# Refining a nanobody against ketosteroid isomerase

Target, ketosteroid isomerase from Caulobacteraceae: MQTRRALIETLYEAYNRRDVAALVAALDPGVEWTNQLDGELLKGPEAVAEFWKSQFEVMLIEASPVAFEDLPDGRVAVSVAQTMRRADGQLWGSDHVTHTVTFGPSGLILKMEAS

Starting nanobody: QVQLQESGGGLVQAGGSLRLSCAASGSFSKYYINGWYRQAPGKLRELVAAIMGSGRTMYADSVKGRFTISRDNAKNTVYLQMNSLKAEDTAVYYCNAILYRDGEFNDYWGQGTQVTVSS

In silico complex, binder last:
Amino acid sequence: MQTRRALIETLYEAYNRRDVAALVAALDPGVEWTNQLDGELLKGPEAVAEFWKSQFEVMLIEASPVAFEDLPDGRVAVSVAQTMRRADGQLWGSDHVTHTVTFGPSGLILKMEAS
Amino acid sequence: QVQLQESGGGLVQAGGSLRLSCAASGSFSKYYINGWYRQAPGKLRELVAAIMGSGRTMYADSVKGRFTISRDNAKNTVYLQMNSLKAEDTAVYYCNAILYRDGEFNDYWGQGTQVTVSS
């Protein structure tokens, strides 16, 4: 429980500093990640890393977890405040979303769903 | 290599409607984000609306409930339906696309189309 929350917090901290290696270290080898920009499902840590590297060149997202909820099925729902900007700094918007995290047998992140 | 062509601008009376279109041509793999921006004389360019490849949309507060962004992927065209137009909507409207091609994300802009709302 603390390990799962700590892992999620580390993920957002690494994301906000654009540390792809640290981001990948949090992912289960079987990870599936829904890409919010084009709606495609990214499969495996390498695909997710490649997407993040490319994303960081065109948009700036700051994601701040503000609340955590342990779900009965073992998932964690994370309430996230995020700010999205273009690479030139112009604001696209601010939003509040829920990220639902599924953990794999390794204790690493197996799935990330946003709502 | 990729070109964005806006159309649909013009002169309209307050309370009226216009539909802007932005057609993309050239070689690319997918849309990531389309957006409409506007710039009035003496003001900074501002976001009006954006649509992601997932279909999720974002709007400037000043246009929520009046403007709708949509995309036709088969035609590589993004639209801005502008209803209940006000004089303050007068501006040059620019189409923007962030596209993926040959392993790179690229940021493209149209030349703009004038929208003038008269009282």

The target site combined hydrophobic side chains (L37, F51, V58, M59, M84, W92) with charged ones (D38, E40, R86, D95). All structures and binding effects here were computed, not measured in a laboratory.

Residues are numbered sequentially along each chain, not by an antibody scheme. Each mutant was made from the best design so far, the baseline, and its substitutions were carried forward only if it outperformed that baseline.

## Y32N/I33L/I98K/D107E

This mutant was predicted to engage the target far less strongly than the baseline. It had no reliable pose. Originally, binder Y32, I33 and I98 had covered hydrophobic target residues, and binder D107 had paired with target R86. A lysine beside target V58 and W92 was plausibly costly, but no substitution could be singled out.

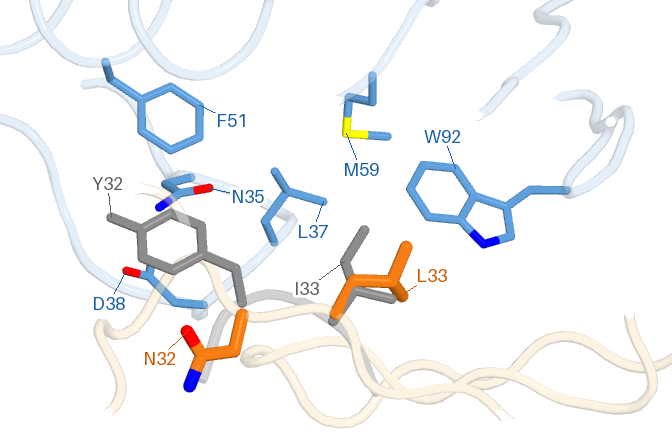
Y32N/I33L overlaid on the earlier pose near target L37, M59 and W92, with old side chains gray, new ones orange and target residues blue. Dashes in these pictures mark polar contacts in a single prediction; the discussion ignores those that don't recur across predictions.

## Y32R/S54T

Relative to the baseline, Y32R/S54T made an about equivalent binder in the prediction. In CDR1, R32 traded packing against target L37 for salt bridges to target D38 and E40, while T54 in CDR2 settled against D38. The new charge pairs may only have offset the lost hydrophobic contact.

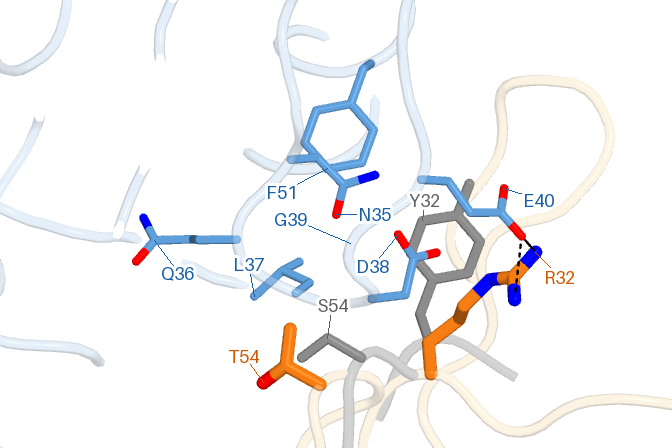
Y32R/S54T near target L37, D38 and E40.

## Y32R/G53T/F105Y/D107T

For this mutant, computed binding deteriorated sharply. No dependable pose emerged. Y32R had been tolerated alongside S54T, so suspicion fell on the others: threonine could not keep the binder's D107 salt bridge, tyrosine added a hydroxyl at a hydrophobic contact, and G53T added bulk near target L37.

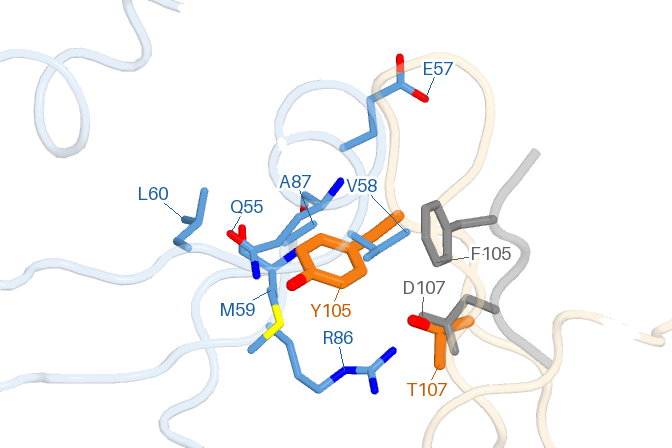
F105Y/D107T overlaid on the earlier pose near target V58 and R86.

## K30R/G53Q/S54A/N96Y

These substitutions brought a loss in predicted affinity. Binder K30 had formed a salt bridge with target D38, and binder N96 a hydrogen bond with target R86. The mutant's pose was too uncertain to show what became of either.

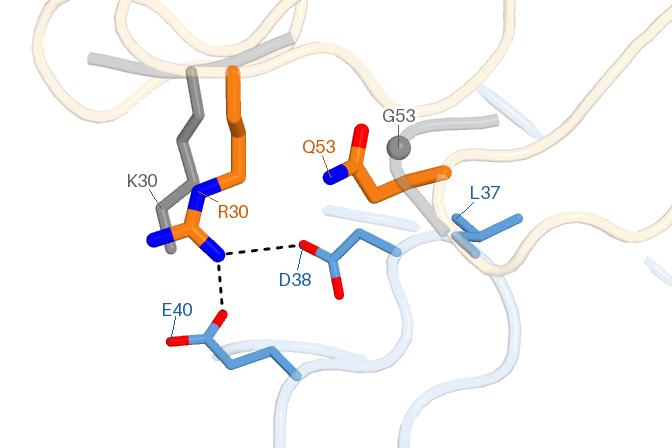
K30R/G53Q near target L37, D38 and E40.

## Y32M

With Y32M installed, the nanobody was expected to be a superior binder, and it became the baseline. The CDR1 tyrosine had packed only against target L37, whereas methionine also reached target D38 and F51. Its flexible, nonpolar chain probably fitted this surface better than a rigid ring.

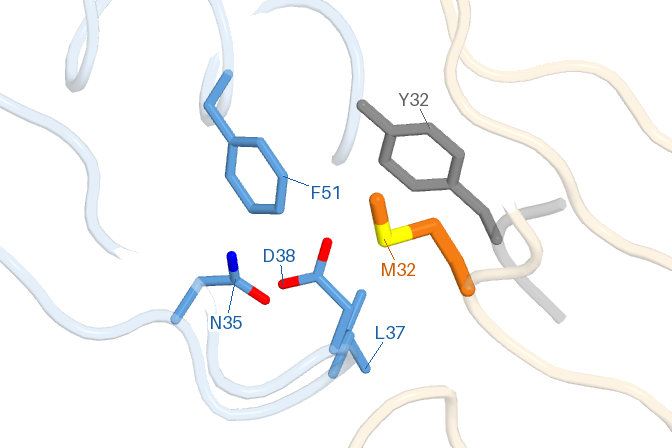
Y32M near target L37, D38 and F51.

## M52F/Y100N/E104I/F105V

This mutant engaged the target more strongly in the model, and all four substitutions were kept. In CDR2, F52 retained contact with target M84 and exchanged L37 for W92. In CDR3, N100 still touched target F51 while adding hydrogen bonds to D38 and E40, and I104 packed against target S54.

The smaller V105 gave up target L37 and M59 but held F51, S54, Q55 and V58, including a backbone hydrogen bond to S54. Credit could not be divided among the four.

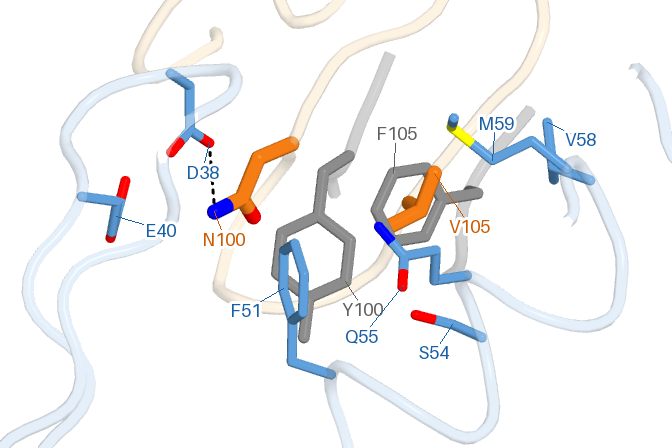
F105V/Y100N near target D38, E40, F51 and V58.

## I98L

Relative to the baseline, I98L made a much poorer predicted binder. The CDR3 isoleucine had bridged target V58 and W92, while leucine touched V58 and R86 instead. Binder W109 also lost its packing against R86. Since these side chains are isomers, the position of the branch apparently mattered more than hydrophobicity alone.

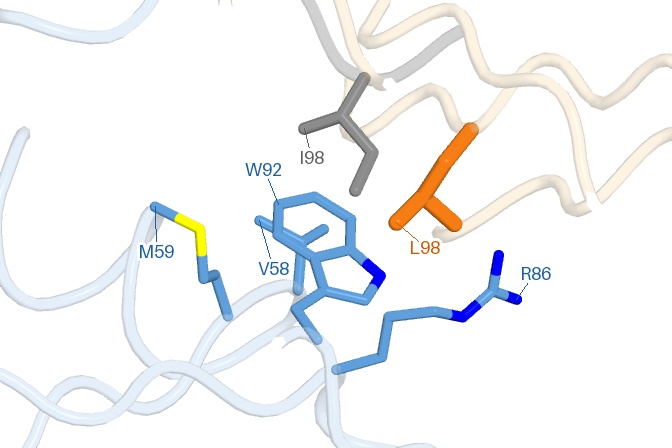
I98L near target V58, R86 and W92.

## M58W

For M58W, modelled binding deteriorated. The CDR2 methionine had lain across target W92 and G93. Tryptophan stayed on W92 and hydrogen-bonded to its backbone, but lost G93. The rigid ring may have followed this strand less closely.

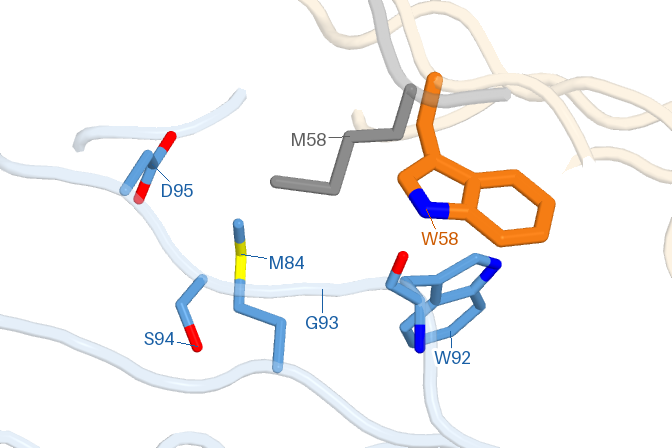
M58W near target W92 and G93.

## F52Y

F52Y produced a large loss in computed affinity. The CDR2 ring still met target M84 but exchanged W92 for L37, and binder R45 came close to the like-charged target R86. The added hydroxyl was probably hard to accommodate among nonpolar neighbours.

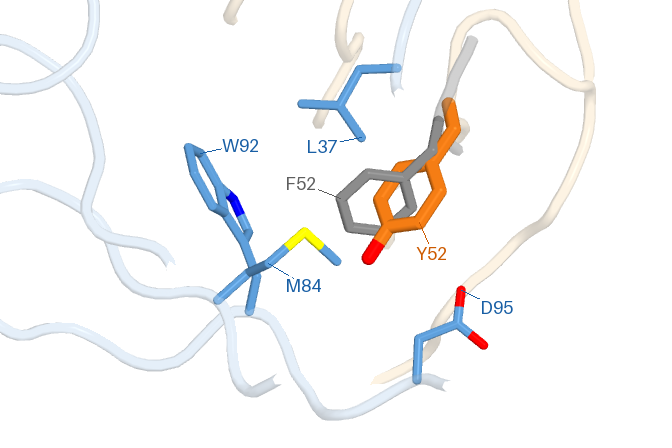
F52Y near target L37, M84 and W92.

## Y31R/V105S

With Y31R/V105S installed, the nanobody was predicted to be a markedly inferior binder. Binder position 31 remained peripheral, but S105 abandoned the valine's packing along the target helix for a hydrogen bond to the E57 backbone. The pose shifted, and binder M32 lost its packing too. Removing the nonpolar valine was the likelier cause, though it was not tested alone.

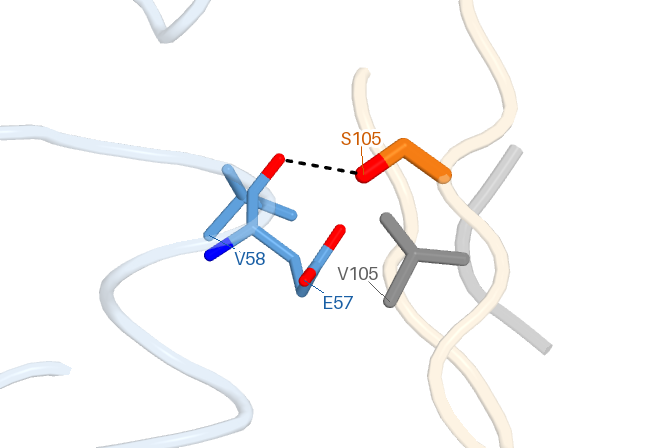
V105S near target E57 and V58, with the old binder overlaid on the new pose.

## D107L

The D107L mutant was expected to engage the target far more weakly. The CDR3 aspartate had touched target V58 and formed a salt bridge with R86, and its replacement left no credible pose. Leucine cannot balance an arginine's charge, which suggested that this pairing helped anchor the binder.

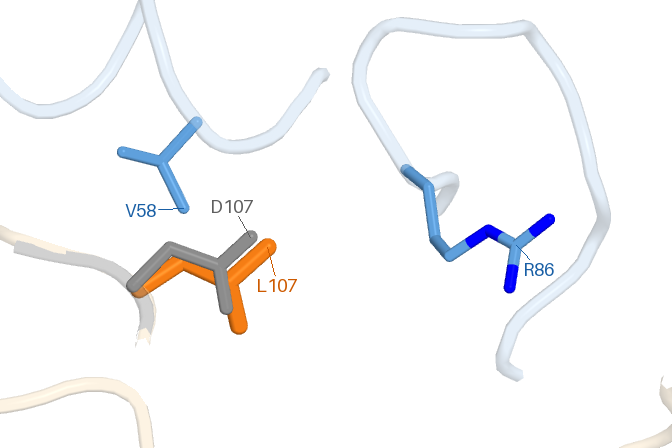
D107L near target V58 and R86.

## Y31W/R56K/I98T/V105R

Relative to the baseline, this mutant was a far poorer binder in the calculation. Binder W31 gained packing against target D38, and K56 preserved the salt bridge to target D95. However, the pose moved, T98 traded its hydrophobic contacts for a hydrogen bond to target R86, and R105 put a positive charge beside that arginine. The two CDR3 changes offered the most plausible explanation.

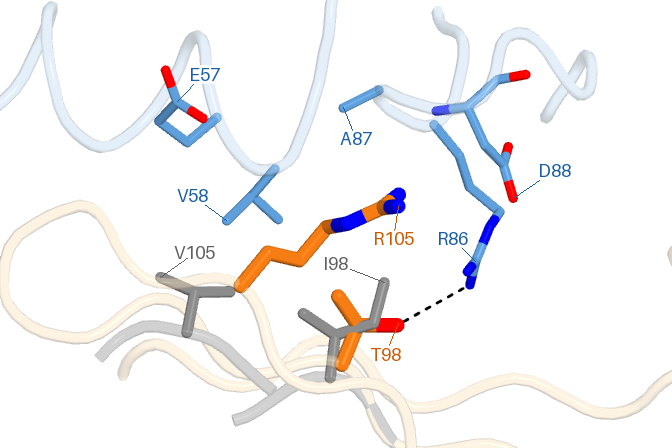
V105R/I98T near target V58 and R86, with the old binder overlaid on the new pose.

## M32F/A50W/I98Y/I104S

For this mutant, predicted binding fell steeply. In a displaced pose, binder F32 and S104 made no persistent contact. Binder W50 packed against target W92, but Y98 left that residue for R86 and hydrogen bonds to the target backbone. Three larger rings may together have disrupted the fit.

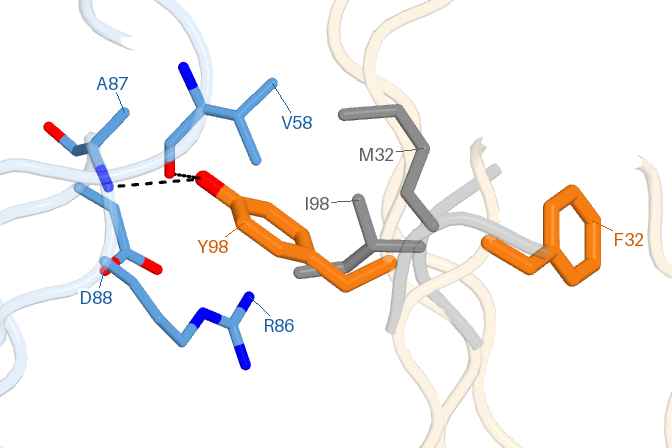
I98Y/M32F near target V58, R86 and A87, with the old binder overlaid on the new pose.

## I33V/R56K

I33V/R56K gave a gain in modelled affinity, and both substitutions were retained. In CDR1, V33 kept the isoleucine's contacts with target M59 and W92. In CDR2, K56 kept the D95 salt bridge and added a hydrogen bond to the target's H96 backbone. Binder A50 and M58 gained packing against target W92 and M84, respectively, perhaps because the smaller side chains allowed a closer fit.

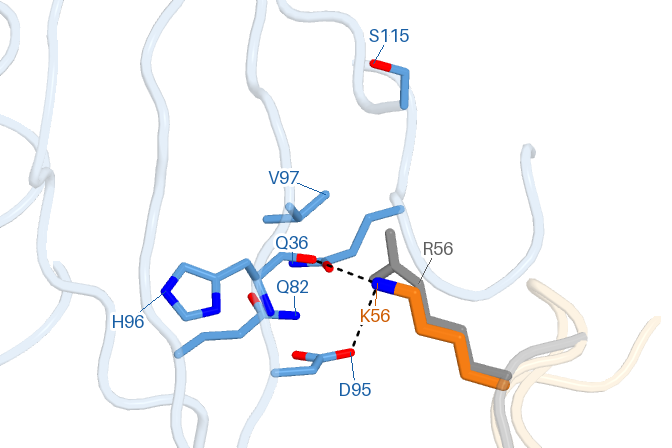
R56K near target D95 and H96.

## Y31P

With Y31P installed, the nanobody was a superior binder by prediction, so the proline was carried forward. Both old and new residues only grazed target L37 and D38, although framework Y37 gained a hydrogen bond to target Q90. Local contacts did not explain the gain; proline may have stiffened CDR1 in a useful shape.

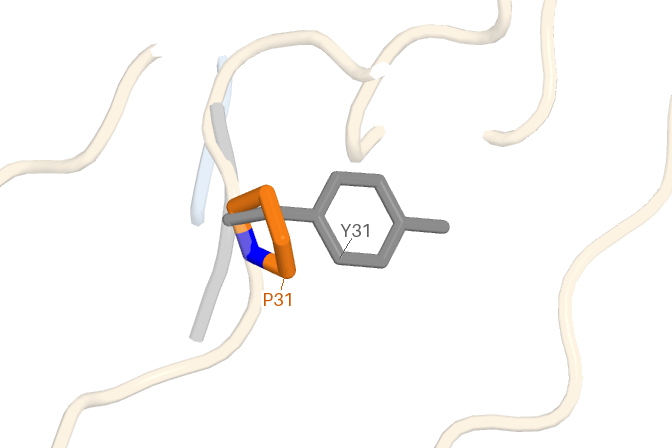
Y31P, with no target residue close enough to be drawn.

## G53R

The G53R mutant was computed to engage the target less strongly than the baseline. The CDR2 glycine had made a backbone-to-backbone hydrogen bond with target L37. Arginine instead packed against L37 and D38 and bonded to the D38 backbone, while binder K30 and V33 lost contact with target D38 and M59, respectively. Its bulk probably disturbed the neighbouring fit.

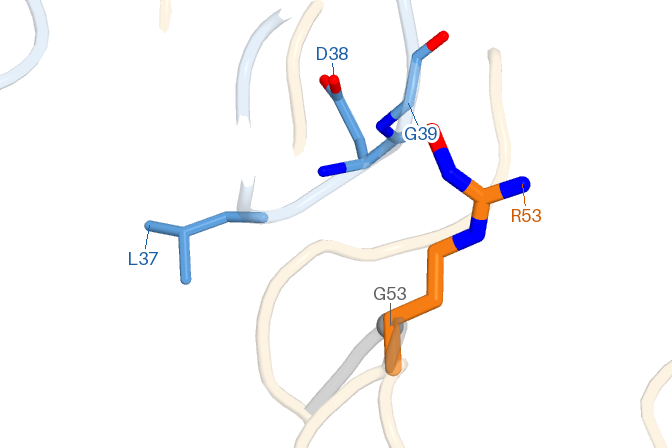
G53R near target L37 and D38.

## The resulting design

The best design carried Y31P/Y32M/I33V/M52F/R56K/Y100N/E104I/F105V. It had a confidently modelled interface and was predicted to bind far better than the starting nanobody.

Its sequence: QVQLQESGGGLVQAGGSLRLSCAASGSFSKPMVNGWYRQAPGKLRELVAAIFGSGKTMYADSVKGRFTISRDNAKNTVYLQMNSLKAEDTAVYYCNAILNRDGIVNDYWGQGTQVTVSS

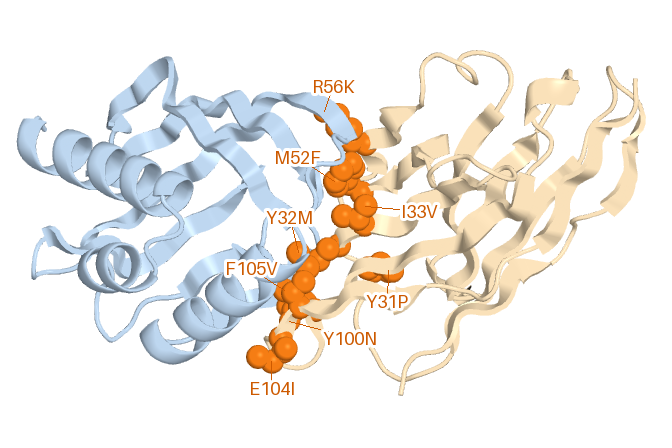
The whole final complex, with the target pale blue, the binder pale orange and side chains that differ from the start as orange spheres.

## What this target wants from a binder

The predictions favored closely fitted nonpolar side chains. Binder V33, F52, M58 and I98 surrounded target W92, supported by framework Y37 and L47. Flexible binder M32 covered target L37 and F51, and compact V105 lay along the target helix from F51 to V58.

Polar partners were favored where the target was charged: binder D107 and N96 for R86, K56 for D95, and K30 and N100 near D38. Glycine suited binder position 53, and proline suited the peripheral position 31.

The single substitutions argued against changing the branching at binder position 98, adding a hydroxyl at 52, adding bulk at 53 or 58, and removing the charge at 107. Combined mutants also cautioned against serine or arginine at 105. New hydrogen bonds generally did not make up for lost hydrophobic packing.